# Reading a minibinder interface on an N-acetyltransferase

The binder covers a surface made of a short stretch of strand, a loop rich in proline and glycine, the start of the helix after that loop, and the exposed face of another helix. This surface belongs to an N-acetyltransferase from Micrococcales, and the sequence shown may be one domain of the protein. All structures and outcomes here come from computation, with none measured at the bench.

Target: MEITVVHDPDLELFEARSSAGDRVGDVTYRRDGDVWDLVGTHVPPELGGRGIASAMLRDVLAQIRAVDGKVRPTCPFVVAYLDRHPDEATRV

Starting design: SNKKLGEIFSDEEIDRFLNELGYYLSFFQDVAKKHPKAREVAEKMIKIIEYILLNELENITYEEYLKYQKDKEESIKKIKEILKNQ

Predicted starting complex, target first:
Amino acid sequence: MEITVVHDPDLELFEARSSAGDRVGDVTYRRDGDVWDLVGTHVPPELGGRGIASAMLRDVLAQIRAVDGKVRPTCPFVVAYLDRHPDEATRV
Amino acid sequence: SNKKLGEIFSDEEIDRFLNELGYYLSFFQDVAKKHPKAREVAEKMIKIIEYILLNELENITYEEYLKYQKDKEESIKKIKEILKNQ
């Protein structure tokens, strides 16, 4: 499934949408200076099995890298992802 | 001999398992939030998934993987029964 991930700084989240415009997930965070504490990863129950969680997080991490951000992985899914893909973020 | 996932799964298979764990973590968190009667079942699975995610996936044993799959299937079935009887 092809997704677009858009940053919403007012809601402190990154929202994933399908090519049709449907909301397919989000990653929530808290900011502490240049540190992005990734606290939640959400995929709607009906959308399981489509690879959304990993694809969405990959894009979020790329956006944080683009602004020289650092990542604190509070969400257990983010911990596991960065354990396997350590070069995708500067982890604190 | 109870091999670790890193010894028997490809990197692609482990990454697929990681994505599934992310999905089911979200799924059970949503159940626990929205459905008080299913909360205990969902919270059990959240703890299991968090344990797996907070250990390196390559180091999870195949026995632990199979137990997770069984527990997940049983928990989803139980949740469906609970929600159907509301």

The binder is an 86-residue helical protein that meets the target mainly through its first two helices. Each variant makes replacements in the working design, meaning the best binder so far, and is compared with it.

## The binder's first helix

Problem: What happens with N19→D, in the binder's first helix?

Solution: The calculation strongly favors it, and it becomes the working design. N19 already lies against target G51 and S54 and hydrogen-bonds to the backbone of A53 and S54. D19 keeps these contacts and adds bonds to the G51 backbone and the S54 side chain. Backbone NH groups are exposed where a helix begins, so a negative carboxylate probably suits this site better than a neutral amide. The gain comes even though binder E56 now sits near the like-charged target D83.

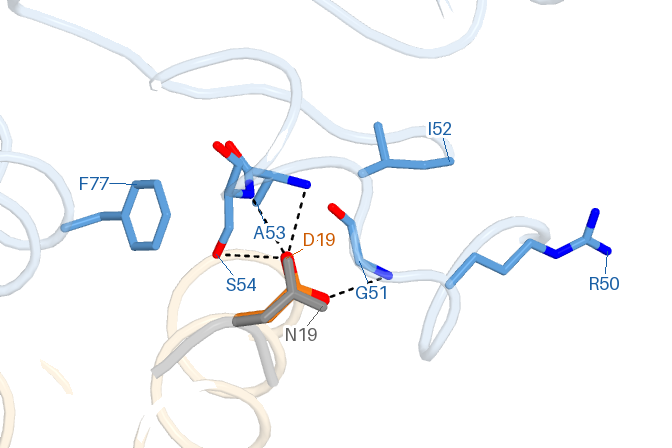
N19→D beside target G51, A53 and S54, with the old side chain gray, the new one orange and target residues blue. Throughout, dashed lines are the polar contacts of just the one model drawn; the description keeps to bonds found in a majority of the models.

Problem: With D19 in place, how do G6→K, Y23→F and Y68→F fare together?

Solution: This variant is plainly favored, and all three replacements enter the working design. F23 gives up the tyrosine's hydrogen bond to the backbone of target P45, stays against V43, P45 and G48, and also reaches L47. Binder positions 6 and 68 have no lasting target contact before or after. Binder E56 is no longer close to target D83. No single replacement can be given the credit.

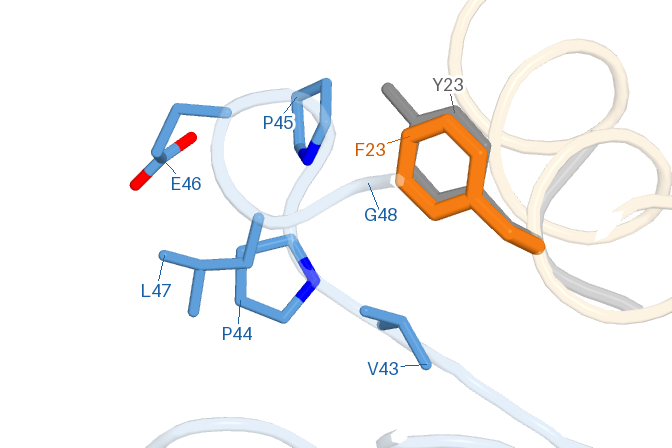
Y23→F beside target V43, P45, L47 and G48.

Problem: What follows from D11→A, D15→Y and L18→M along the first helix?

Solution: The combination is heavily disfavored, and no reliable binding arrangement is predicted. In the working design, D11 and D15 form salt bridges with target R84, D15 hydrogen-bonds to H85, and L18 rests on F77, A80 and Y81. Losing both negative charges is a plausible cause, though the methionine may contribute.

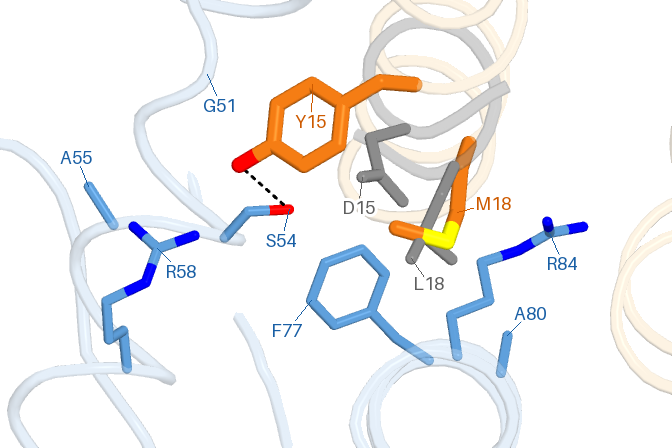
L18→M and D15→Y, with target residues including F77, A80 and R84.

Problem: How does F23→Y fare alongside I60→M and K72→R?

Solution: The calculation has no real preference, so the working design stays. Y23 recovers the hydrogen bond to the target's P45 backbone and loses contact with L47. Binder positions 60 and 72 remain off the interface. Either ring seems acceptable on this loop, which cautions against crediting the earlier gain to F23 alone.

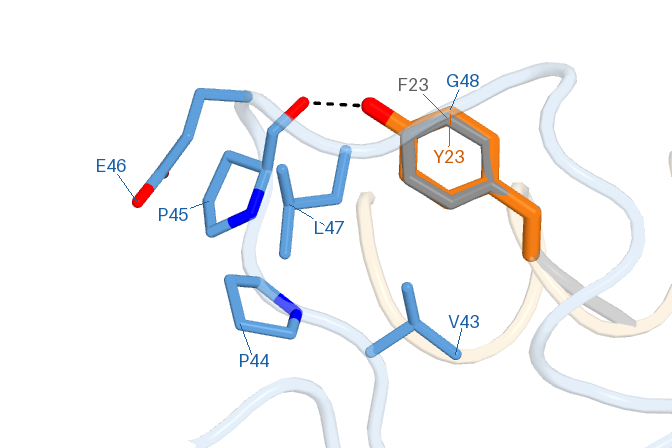
F23→Y beside target V43, P45 and L47.

Problem: What does D19→L do on its own?

Solution: Leucine is strongly disfavored. It touches only target S54, and the aspartate's hydrogen bonds all disappear. Binder D15, F23 and S26 also lose their contacts with target H85, V43 and H42, respectively. Although similar to aspartate in size, leucine cannot accept hydrogen bonds, and losing this anchor appears to loosen the helix elsewhere.

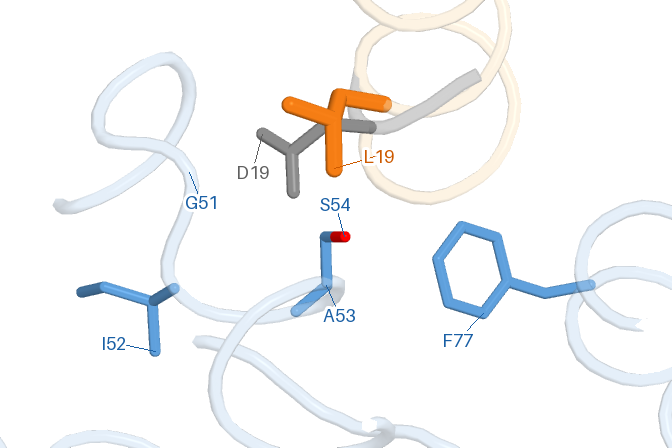
D19→L beside target G51, A53 and S54.

Problem: What comes of D19→N, L25→F and S26→Q, all in the first helix?

Solution: The variant is disfavored by a wide margin. N19 retains only a hydrogen bond to target S54. F25 rests on target P76 as leucine does, and Q26 keeps the serine's contacts with H42 and the V43 backbone while packing against V43. Binder D15, F23 and F27 lose touch with target H85, V43 and P45, respectively, and binder E56 again nears target D83. The result fits the earlier preference for D19, but the other replacements may share the blame.

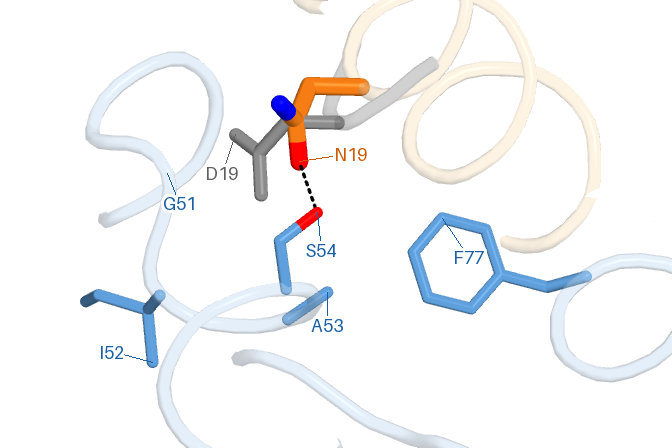
D19→N beside target G51, A53 and S54.

## The target's prolines and their surroundings

Problem: How do L25→M and F27→V in the first helix fare with E58→Q in a loop?

Solution: They are neither favored nor disfavored, and are not kept. M25 extends from target P76 to F77, and the smaller V27 still touches P45. Q58 only grazes target R84, giving up a salt bridge, and binder D15 loses its bond to H85. The E58 bridge therefore seems dispensable in this setting.

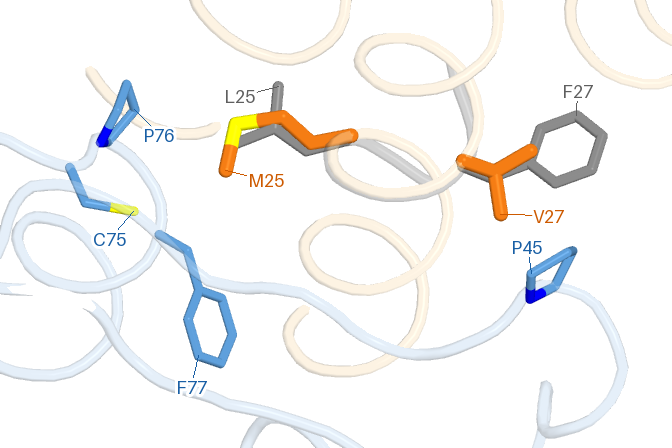
L25→M and F27→V near target P45, P76 and F77.

Problem: What is the effect of D15→Q and L18→Q with E50→A in the second helix?

Solution: The calculation strongly disfavors the set and cannot place the binder with confidence. The replacements remove a charge facing target R84, put a polar amide where leucine covers F77, A80 and Y81, and shorten a side chain that lies on P76. Any of these could matter.

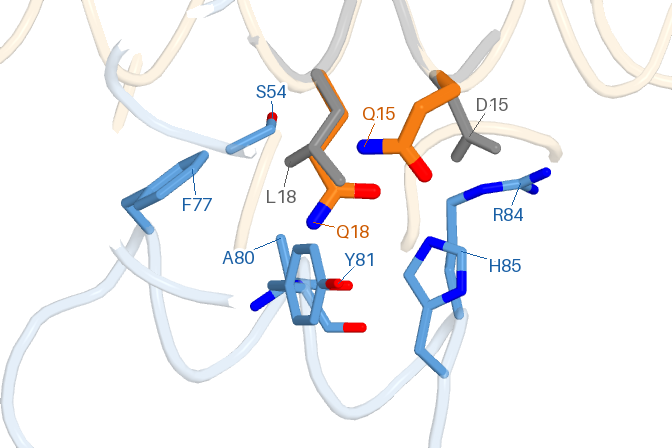
L18→Q and D15→Q laid onto the working design's pose, near target F77, A80, Y81, R84 and H85.

Problem: How does L53→F, in the binder's second helix, fare alone?

Solution: It is sharply disfavored. F53 touches the same target residues as leucine: P76, F77 and A80. Its neighbors fare differently, as binder E50 leaves target P76 and binder L54 leaves P76 and V79. Binder E56 also approaches target D83. The larger ring probably props the second helix away from the surface.

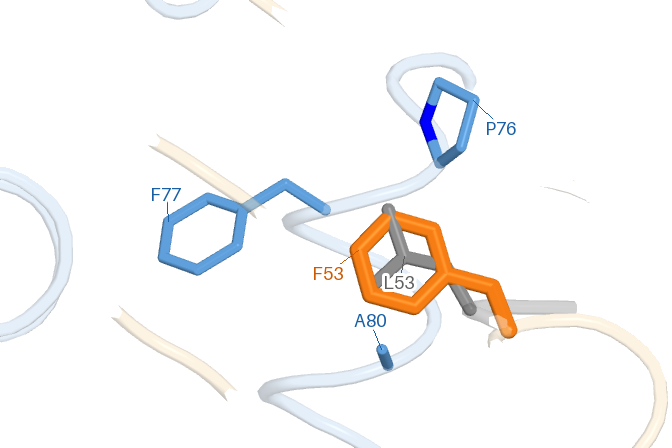
L53→F against target P76, F77 and A80.

Problem: What happens when S26→G joins the loop replacements L57→F and E58→R?

Solution: The variant is disfavored, plainly but not drastically. G26 merely brushes target T41 and H42, losing the serine's packing and its bond to the V43 backbone. F57 settles on target A80 and R84, which leucine hardly reaches, but R58 puts a positive charge beside R84 in place of a salt bridge. Binder D11 gains a backbone hydrogen bond with target R84, while D15 loses its bond to H85. Repulsion and the loss of the serine may outweigh the added packing.

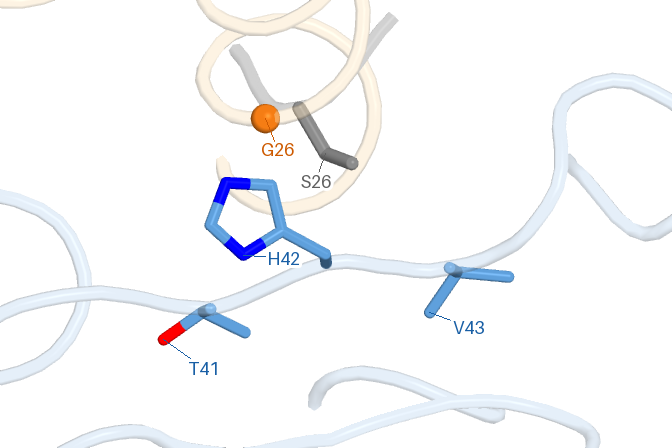
S26→G beside target T41, H42 and V43.

Problem: What do D15→K, F23→Y and D30→Y do to the first helix's fit?

Solution: Together they are heavily disfavored, leaving no dependable model of the complex. Y23 is tolerated in an earlier variant, and D30 has no stable target contact to lose. Suspicion falls mostly on K15, which reverses the charge facing target R84, although it is not tested alone.

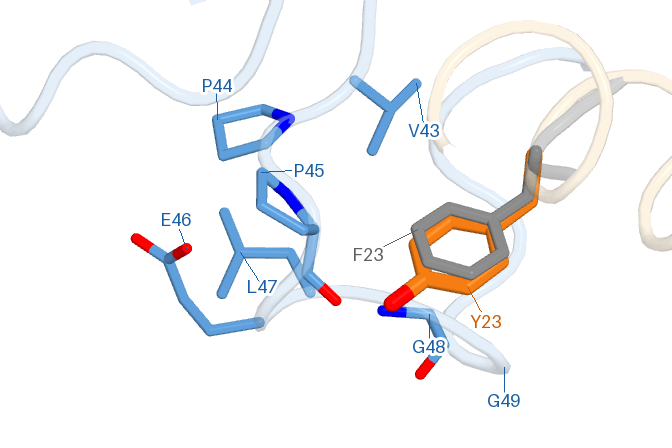
F23→Y laid onto the working design's pose, beside the target loop from V43 to G49.

## Around the target's F77 and R84

Problem: How do L18→Q and G22→W in the first helix fare with E50→L in the second?

Solution: The calculation disfavors them by a large margin, and the binder shifts position. Q18 stays on the leucine's patch and adds hydrogen bonds to target R84 and the F77 backbone. G22 scarcely meets target A53 and F77, whereas W22 contacts T41, C75, P76 and F77 and bonds to the T41 backbone. L50 loses the glutamate's contact with target P76.

In the shifted arrangement, binder D15 picks up target S54 and a salt bridge to target R58, while binder D11, F23 and L25 lose target R84, V43 and P76, respectively. The tryptophan may be too bulky for the space above the glycine, so its new contacts could come at the expense of the overall fit.

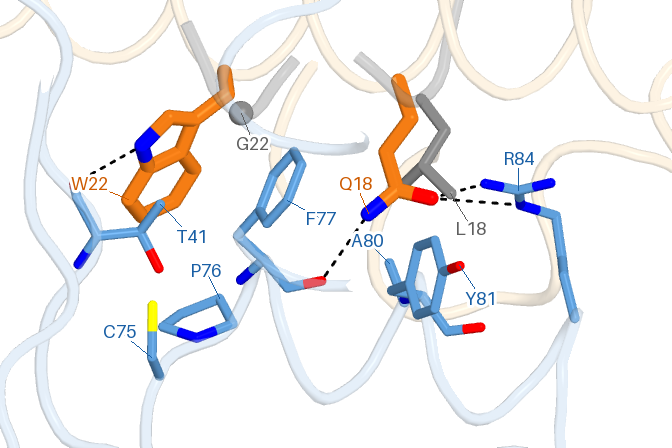
L18→Q and G22→W among target T41, P76, F77, Y81 and R84.

Problem: What does L25→M do by itself?

Solution: The calculation rates it about level with the working design, which stays. M25 keeps the contact with target P76 and adds F77. Either nonpolar side chain seems to serve here, and the added contact brings no evident benefit.

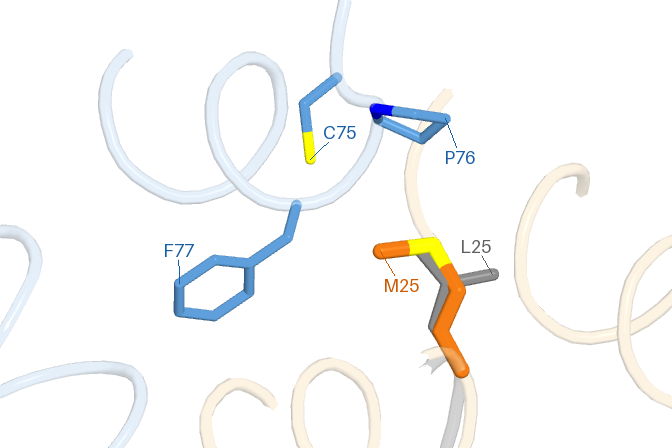
L25→M beside target C75, P76 and F77.

Problem: What is the outcome of L53→K in the second helix?

Solution: Lysine is strongly disfavored, and no trustworthy docked position emerges. Binder L53 covers the nonpolar target residues P76, F77 and A80, where burying a charge would probably be costly. Taken with the phenylalanine result, this suggests that both size and hydrophobicity matter.

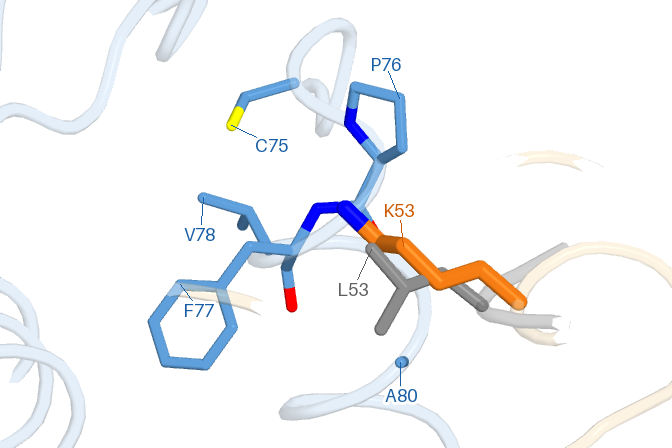
L53→K laid onto the working design's pose, near target P76, F77 and A80.

Problem: How do the loop replacements N55→H and I60→L fare with F68→Y in the third helix?

Solution: The calculation is essentially indifferent, and they are not carried forward. None of these binder positions holds a steady target contact before or after, which fits the lack of effect.

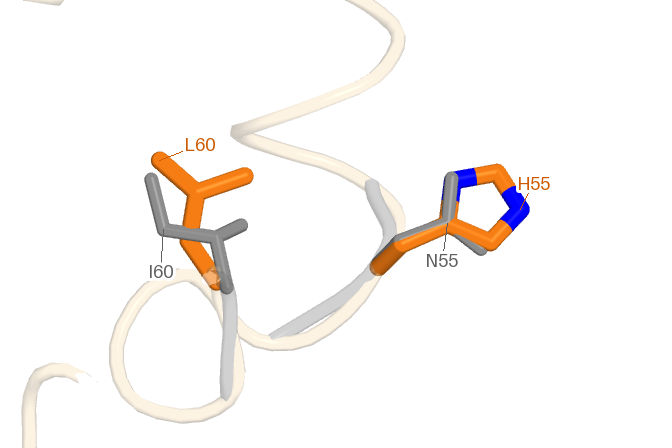
N55→H and I60→L, with no target residue near enough to be drawn.

Problem: What results from D19→E, F23→Y and L57→R?

Solution: This combination is strongly disfavored, and the binder's placement becomes uncertain. Glutamate keeps the charge of D19 but may be too long to meet the backbone of target G51, A53 and S54. R57 puts a positive charge where leucine lightly touches target A80 and R84. Both are likelier causes than the previously tolerated Y23, but their effects cannot be separated.

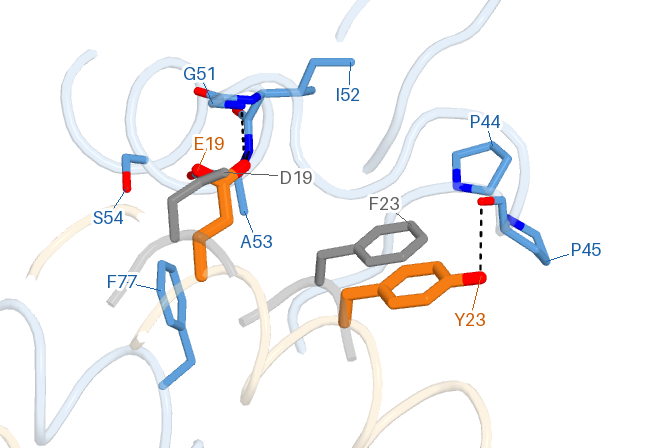
D19→E and F23→Y near target P45, G51, A53 and S54.

Problem: What does D15→E do on its own?

Solution: It is neither favored nor disfavored, so D15 stays. E15 preserves both the salt bridge to target R84 and the hydrogen bond to H85. These partners are side chains that can move, which may explain why the extra length is accepted.

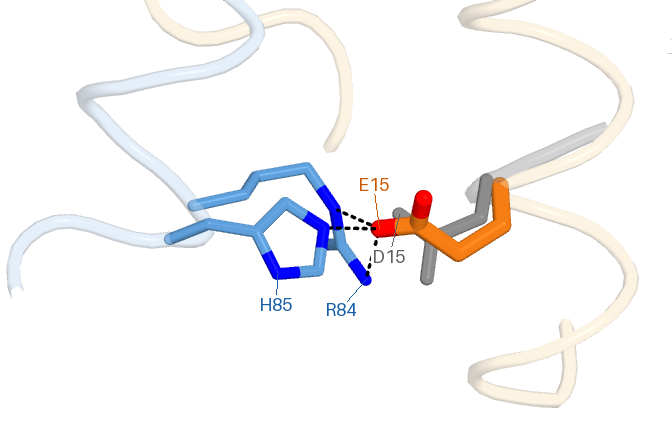
D15→E beside target R84 and H85.

## The whole interface

The best design overall comes from the second variant and carries G6→K, N19→D, Y23→F and Y68→F. The calculation strongly favors it over the start and predicts its interface with confidence.

Final design: SNKKLKEIFSDEEIDRFLDELGFYLSFFQDVAKKHPKAREVAEKMIKIIEYILLNELENITYEEYLKFQKDKEESIKKIKEILKNQ

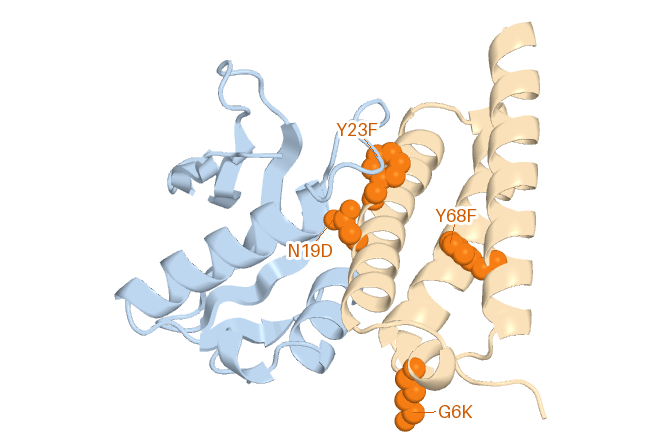
The final complex, with the target pale blue, the binder pale orange and side chains that differ from the start shown as orange spheres.

The predictions favor aspartate at binder position 19, where it meets the start of the target helix at G51, A53 and S54. It does far better than asparagine or leucine in single replacements. They also favor leucine at binder position 53, on target P76, F77 and A80, over a larger ring or a charge. Binder L18 and L54 extend this nonpolar contact, although the evidence for L18 comes only from combined replacements.

Facing target R84 and H85, the predictions support an acidic residue, D or E, at binder position 15. Binder D11 and E58 also pair with R84, with E58 apparently optional, and I14 packs against it. Along the target's strand and loop, the modelled fit uses binder S26, either F or Y at position 23, and F or V at 27. Binder position 25 accepts L or M against target P76.

Judging from variants with several replacements, the features to avoid are positive charge near target R84, a polar residue at binder position 18 and bulk at binder position 22.